# Fitting a nanobody to the helices of a plasmid stabilization protein

A helical surface that mixes alanines and branched hydrocarbon side chains with glutamates poses a chemical problem: a binder has to cover the nonpolar patches while leaving each carboxylate either water or a polar partner. The target here, a plasmid stabilization system protein from Pseudomonadota, presents such a surface to a nanobody.

Target sequence: MTRVRILEQAAEEAIEAAAWYECERPGLGAEFAQAIEAALDLLEEEIVPLTNLPGQAGREGAKRLVLSRFPYDIIVRQQPEELIVIAVAHHSRRPGYWRKRLRT

Starting nanobody: QVQLQESGGGLVQAGGSLRLSCAASGSISSINWMGWYRQAPGKEREFVAAIYKSGSIDYRDSVKGRFTISRDNAKNTVYLQMNSLKPEDTAVYYCAAITLKDLSVKWYWGQGTQVTVSS

The two are predicted to dock like this:
């Protein structure tokens, strides 16, 4: 197992999305939260191969896990002894808007 | 295990004001978000306002400028100041909290408090 950590900005993005989905339909926010939790568990257990991102972000250690059922990516920064979730990014956001978080 | 207790609802005439309170107790250190939803009879529940642990604030567009959310961290209480109330603000208002601990995201709801705005 690897240690997984989440940046405050990514946690806020996940929570904001869950709150938004709950507005769309009662209970959908909880389903989104469960999908996030399941994805973070997979990262911790090192079961799912992560997709390398292209370009400079990939060279700085950025990787991506696509969230099933919801149009979000989980962006992580690989560190020697941990993975850091740096973004919970809706597919409509500008690609790489989270790049400054790679340096925290 | 977070418990949420709302207060401050009631009957008010259009143009009036109310202040709702939501006090959190239990395992409160993991709360990342507290906010308000409302549900009018025959309608789906809708978001009203929220405040993040960071201090960031979101509002539903239709309440911006009329409602103000604030938090007293010492009391673990969130307030919703509702000014210039309109009949369409009539609803049961629910406090909600989202916790994040050990990669687990959980929702908690209060029991709701009735707000009725008469013409």
């Amino acid at each position: 197992m690897t240690r997984v950590r989440i940046l405050e900005q990514a946690a806020e993005e996940a929570i904001e999305a869950a709150a938004w989905y709950e507005c769309e339909r009662p209970g959908l926010g909880a389903e989104f939260a469960q999908a996030i939790e399941a994805a973070l568990d997979l990262l911790e257990e090192e079961i799912v191969p992560l997709t390398n991102l292209p370009g400079q972000a990939g060279r700085e250690g950025a990787k991506r896990l696509v969230l099933s059922r919801f149009p979000y990516d989980i962006i992580v920064r690989q560190q020697p002894e941990e993975l850091i979730v740096i973004a919970v990014a809706h597919h409509s956001r500008r690609p790489g808007y989270w790049r400054k978080r790679l340096r925290t | 295990q977070v418990q949420l207790q709302e207060s401050g609802g009631g009957l008010v005439q259009a143009g009036g004001s109310l202040r709702l309170s939501c006090a959190a107790s239990g395992s409160i250190s993991s709360i990342n978000w507290m906010g308000w939803y409302r549900q009018a009879p025959g309608k789906e529940r809708e978001f009203v306002a929220a405040i993040y642990k960071s201090g960031s604030i979101d509002y539903r567009d239709s309440v911006k400028g009329r409602f103000t959310i604030s938090r007293d961290n010492a009391k673990n209480t969130v307030y919703l100041q509702m000014n210039s109330l309109k009949p369409e603000d009539t609803a049961v208002y629910y406090c909600a909290a989202i916790t994040l601990k050990d990669l687990s995201v959980k929702w908690y709801w209060g029991q709701g408090t009735q707000v009725t705005v008469s013409s």

Every structure and effect described is computed rather than measured, and rests on how a prediction model rates the interface. Each step makes one replacement in the current lead, the best nanobody so far.

## 1. L100→R

In the binder's CDR3 loop, L100 rests against target A11. With L100→R in place, the current lead is predicted to remain the better binder. The variant has no reliable pose, so contacts cannot explain the result, though a charged group may be a poor neighbour for alanine's methyl.

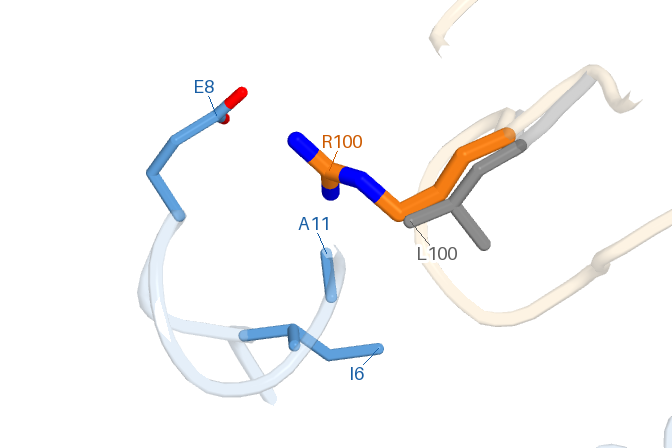
L100→R beside target I6, E8 and A11, with the old side chain in gray, the new one in orange and target residues in blue. In every panel, a dashed line is a polar contact in that particular model; the text goes by what most predictions agree on, which may be fewer bonds.

## 2. Y52→H

Y52, in CDR2, lies across target E12, I15 and E16. Set against the current lead, the Y52→H variant is predicted to bind more weakly. Its placement is uncertain, but histidine's smaller, more polar ring may cover this stretch of helix less well.

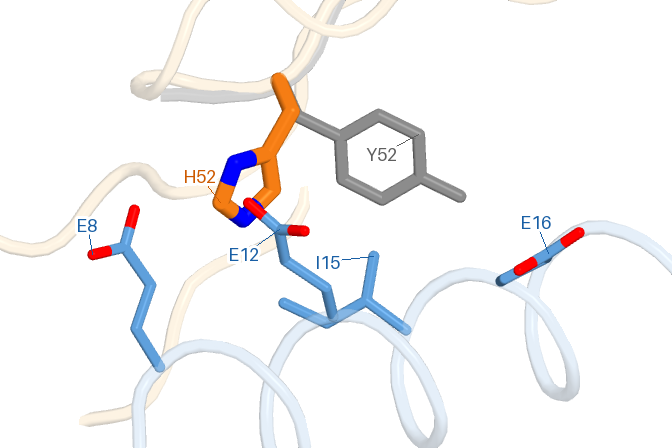
Y52→H laid onto the earlier design's pose, with target E8, E12, I15 and E16.

## 3. L103→S

L103, in CDR3, touches target V4 on a strand and L40 on a helix. The L103→S variant is expected to bind less avidly than the current lead. No dependable complex emerges. One possibility is that the starting interface has too little support elsewhere to spare this nonpolar contact.

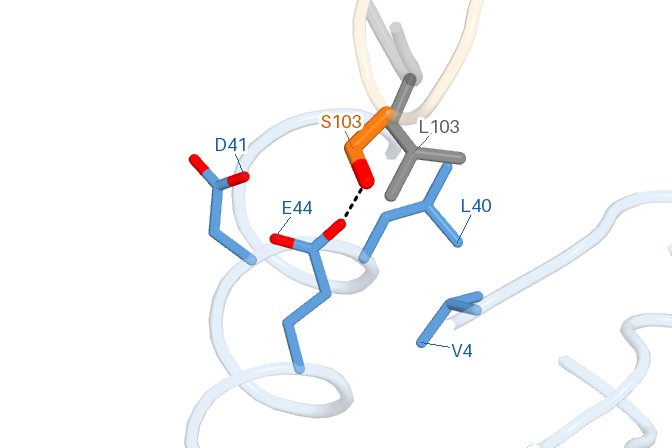
L103→S near target V4, L40, D41 and E44.

## 4. S54→D

S54, in CDR2, hydrogen-bonds to target E12. The S54→D replacement compromises predicted affinity, and the starting design stays the lead. The variant cannot be placed with confidence. A plausible cause is that a hydrogen-bond donor gives way to a carboxylate, which would repel the glutamate.

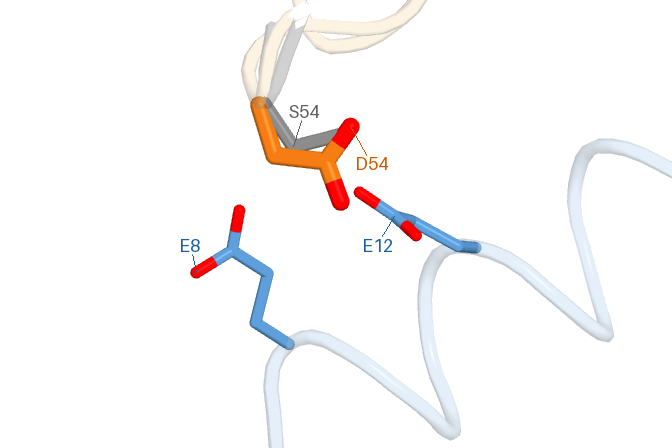
S54→D laid onto the earlier design's pose, with target E8 and E12.

## 5. V105→M

V105, in CDR3, contacts target A33. Swapping in V105→M is predicted to make the nanobody a far stronger binder, and the replacement is carried forward.

Methionine keeps target A33 and also reaches A14 and I15, while binder S54 gains a backbone hydrogen bond with target E12. The long, flexible side chain probably fills space between the helices that valine is too short to reach.

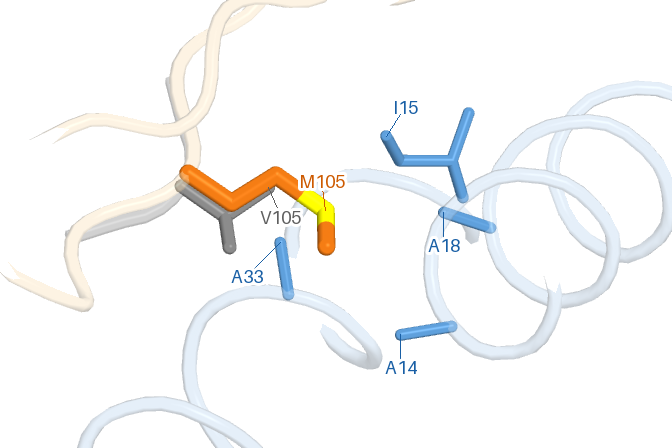
V105→M among target A14, I15, A18 and A33.

## 6. W33→Y

W33, in CDR1, covers target I15 and A19. If W33→Y goes ahead, the current lead is predicted to be outperformed by a wide margin, so tyrosine is kept.

Y33 touches the same residues, and the differences lie elsewhere. Binder E44 meets target P26, binder M105 reaches target I36, and binder K106 forms a salt bridge with target E37. Binder Y37 loses its hydrogen bond to the target A19 backbone, and target E12 loses its contact with binder Y52 and its backbone bond with S54. The smaller ring may let the whole nanobody settle differently.

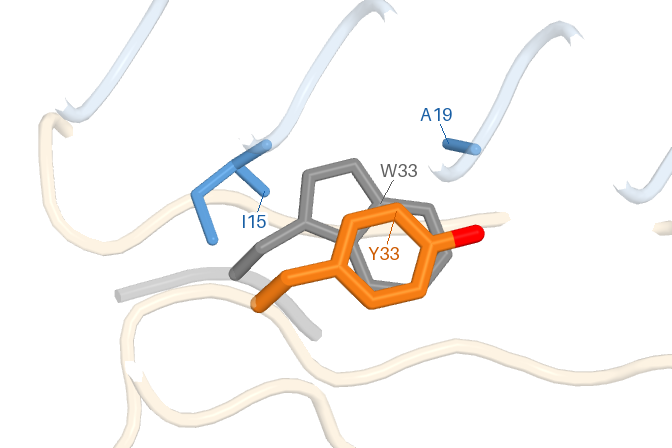
W33→Y against target I15 and A19.

## 7. K106→V

K106, in CDR3, pairs with the charge of target E37. Compared with the current lead, the K106→V variant binds more weakly in the prediction and is set aside. Valine makes no lasting contact with the target, although binder Y52 regains target E12. The lost salt bridge is the likely cost.

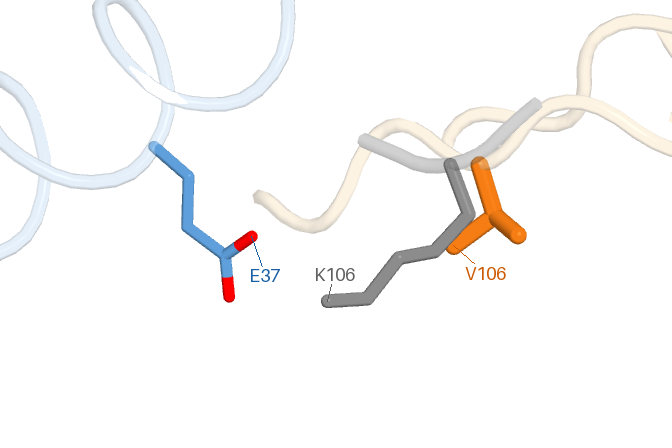
K106→V beside target E37.

## 8. I98→L

I98, in CDR3, sits against target I15. The I98→L variant is expected to bind more avidly than the current lead and takes its place. Leucine still touches target I15, while binder Y33 no longer does. The contacts do not explain the gain, though moving the branch point away from the backbone may ease the fit.

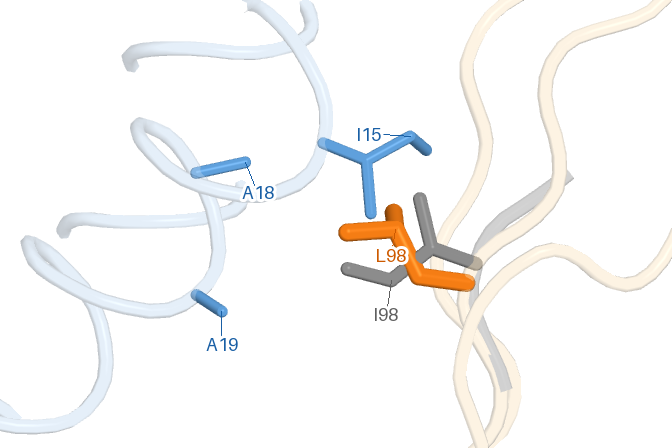
I98→L near target I15, A18 and A19.

## 9. N32→V

N32, in CDR1, also touches target I15. The N32→V replacement lowers computed affinity, so asparagine stays. Valine keeps the contact. Binder M105 picks up target A18 and F32 but loses a backbone hydrogen bond with target E37 that is present in the lead. The penalty may therefore come indirectly, through a shift in CDR3.

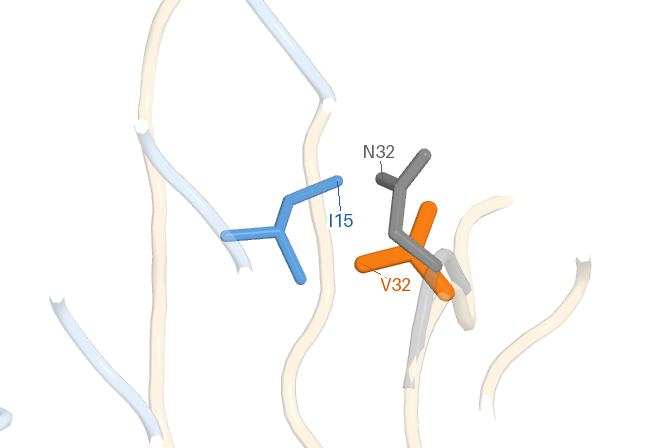
N32→V beside target I15.

## 10. Y52→T

In the current lead, binder Y52 lies on target I15 and E16. Swapping in Y52→T is predicted to leave a weaker binder, and the lead is unchanged. Threonine has no consistent target contact, and the backbone bond between binder M105 and target E37 is lost. The side chain is probably too short to stand in for the ring.

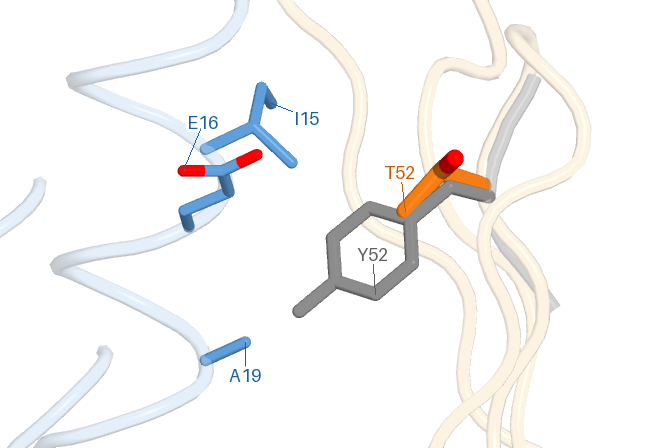
Y52→T near target I15, E16 and A19.

## 11. M105→V

Binder M105 spans target A14, I15, A33 and I36 and has the backbone bond with E37. If M105→V goes ahead, the current lead is predicted to be much the better binder, so methionine stays.

Valine holds only target A33. Binder Y33 regains target I15 and binder L98 extends to target A18 and A19, without making up the difference. This mirrors step 5 and supports the inference that reach matters here.

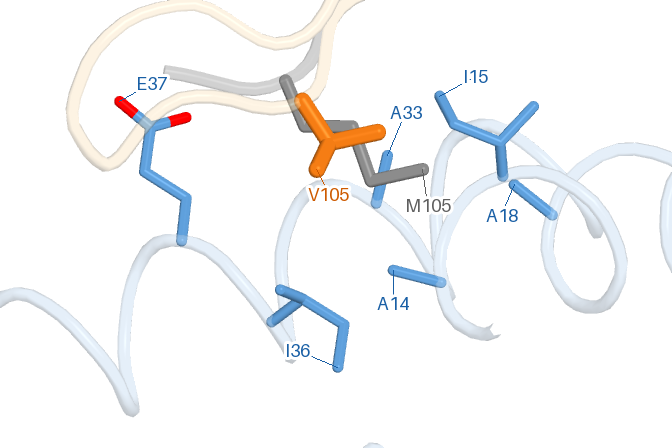
M105→V among target A14, I15, A18, A33, I36 and E37.

## 12. L103→S

Binder L103 still rests on target V4 and L40. Side by side, the L103→S variant and the current lead are predicted to bind about equally, and leucine is retained.

Serine gives up target V4, keeps L40 and hydrogen-bonds to target E44. The same replacement is unfavorable in step 3, so its effect depends on the rest of the binder. Here the new bond, or better support elsewhere, may offset the lost packing.

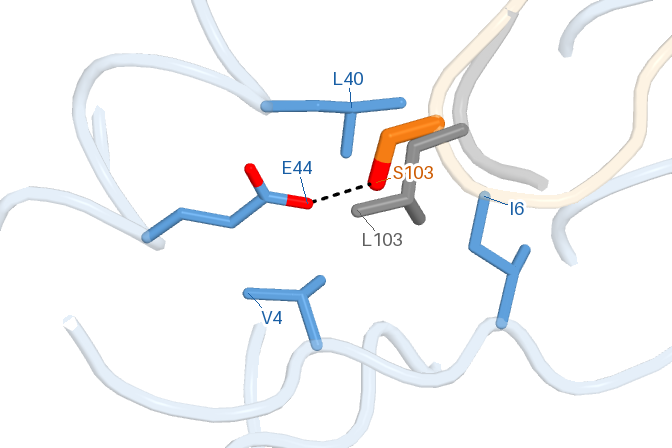
L103→S near target V4, I6, L40 and E44.

## 13. Y33→L

Binder Y33 now contacts target A19. The Y33→L variant is expected to bind far less avidly than the current lead and is dropped. Leucine touches target I15 instead, and binder M105 loses its backbone bond with target E37. Taken with step 6, this suggests a need for a ring that reaches target A19 without tryptophan's bulk.

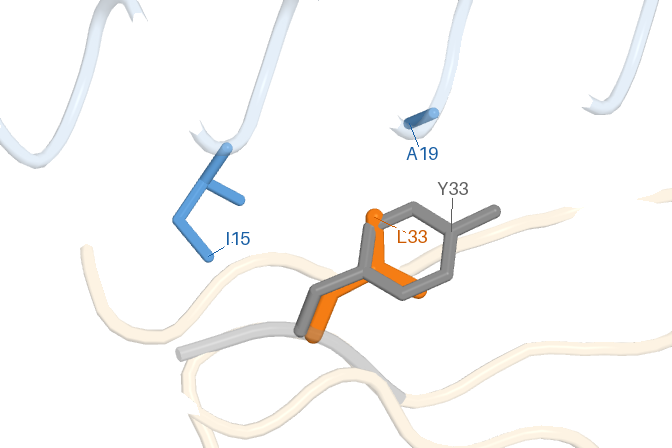
Y33→L beside target I15 and A19.

## 14. W107→I

W107, in CDR3, covers target A18, A19, E22, G29 and A30 and hydrogen-bonds to the G29 backbone. The W107→I replacement sharply reduces predicted affinity, so tryptophan stays.

Isoleucine retains only target A30. The salt bridges from binder R45 to target E22 and binder K106 to target E37 disappear, as does the backbone bond of binder M105. New contacts from binder Y37 to target C23 and binder L98 to target A19 do not compensate. Alanine and glycine probably leave a shallow floor suited to a broad indole, whose NH supplies a bond isoleucine cannot make.

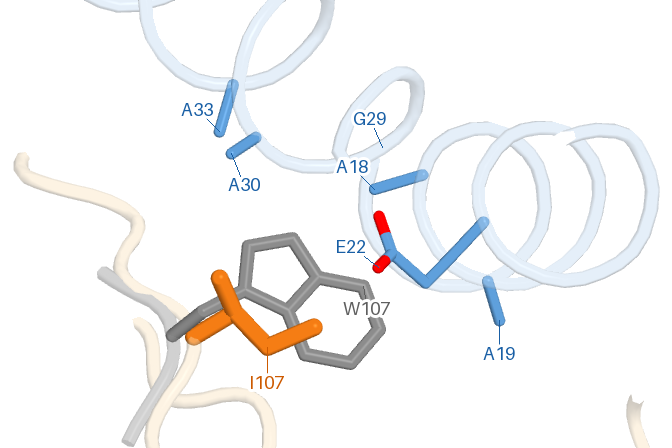
W107→I among target A18, A19, E22, G29, A30 and A33.

## 15. M105→G

Binder M105 lies among target A14, I15, A33 and I36, with its backbone bond to E37. Swapping in M105→G is predicted to leave a far weaker binder, and the lead stands. There is no trustworthy pose to inspect, but removing the side chain presumably empties the space between the helices and may loosen the loop.

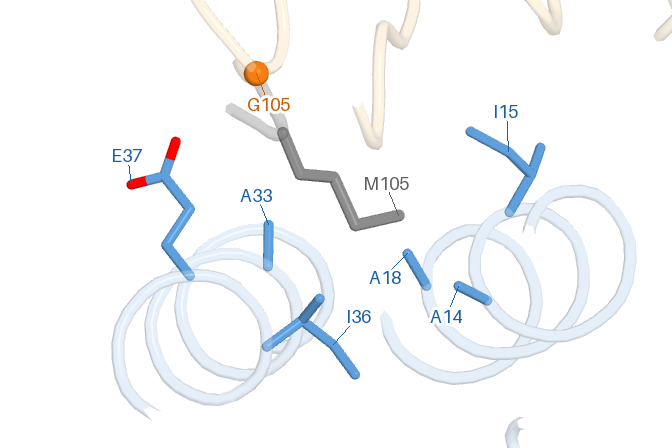
M105→G laid onto the earlier design's pose, with target A14, I15, A18, A33, I36 and E37.

## 16. L103→I

Binder L103 contacts target V4 and L40. If L103→I goes ahead, the current lead is predicted to be roughly matched, and it stays in place. Isoleucine keeps those contacts and adds target D41 and E44. Binder L100 reaches target I6, while binder M105 loses its backbone bond with target E37. These changes may cancel, or may simply matter little.

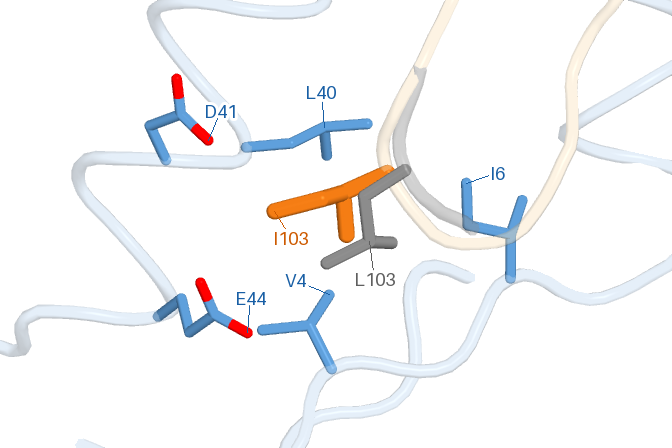
L103→I near target V4, I6, L40, D41 and E44.

## 17. Y52→W

The ring of binder Y52 meets target I15 and E16. Against the current lead, the Y52→W variant is predicted to bind much more weakly and is not kept. Tryptophan holds those contacts and adds target A19, and binder L98 gains target A18. The contacts do not account for the loss, though the larger ring may strain the fit.

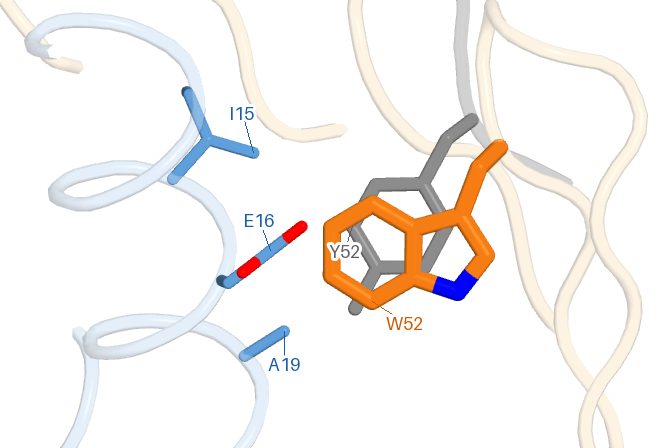
Y52→W beside target I15, E16 and A19.

## 18. Y52→F

Binder Y52 again starts against target I15 and E16. The Y52→F variant is expected to bind about as well as the current lead, which keeps its tyrosine. Phenylalanine touches target I15, E16 and A19, and binder L100 gains target I6. The hydroxyl appears dispensable, while the results with histidine, threonine and tryptophan point to a preference for a six-membered aromatic ring.

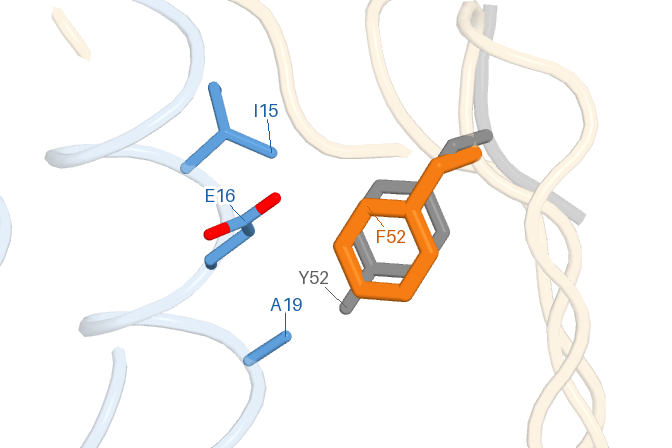
Y52→F beside target I15, E16 and A19.

## What this target wants from a binder

The best design of the series is the lead from step 8, carrying W33→Y + I98→L + V105→M. It is predicted to bind far better than the start, and its interface is modelled with confidence.

Final nanobody: QVQLQESGGGLVQAGGSLRLSCAASGSISSINYMGWYRQAPGKEREFVAAIYKSGSIDYRDSVKGRFTISRDNAKNTVYLQMNSLKPEDTAVYYCAALTLKDLSMKWYWGQGTQVTVSS

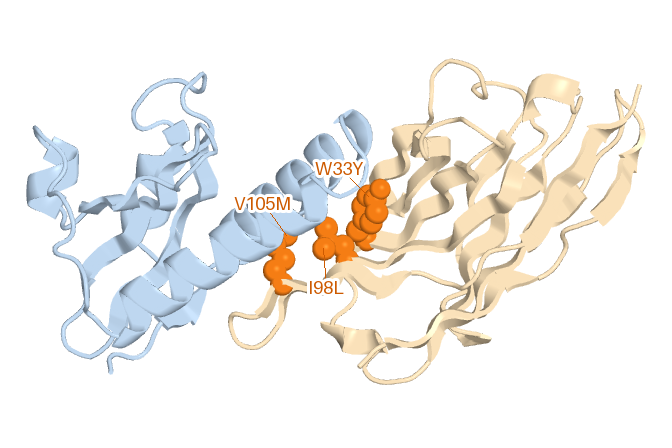
The whole final complex, with the target in pale blue, the binder in pale orange and the side chains that differ from the start as orange spheres.

The predictions favor a nonpolar core shaped to the target's alanine-rich helices. Binder M105 supplies a long, flexible side chain joining target A14 and I15 to A33 and I36. Binder W107 supplies a broad ring and a hydrogen bond to the target G29 backbone. The smaller residues tried at these positions all carry large predicted penalties.

Around target I15 and A19, fit appears to matter more than bulk. The favored binder residues are tyrosine at 33, tyrosine or phenylalanine at 52, leucine over isoleucine at 98, and asparagine over valine at 32. The predictions argue against tryptophan at 33 or 52, and against giving up the ring at either. Binder position 103 accepts leucine, isoleucine or serine in the improved design, although serine is disfavored in the starting one.

For the target's glutamates, the predictions favor positive charges or hydrogen-bond donors, such as binder K106 for target E37. Binder R45 pairs with target E22 and binder S104 with target E37, but neither is tested by replacement. On the evidence of the starting design, an acid at binder 54 near target E12 and an arginine at binder 100 near target A11 are both best avoided.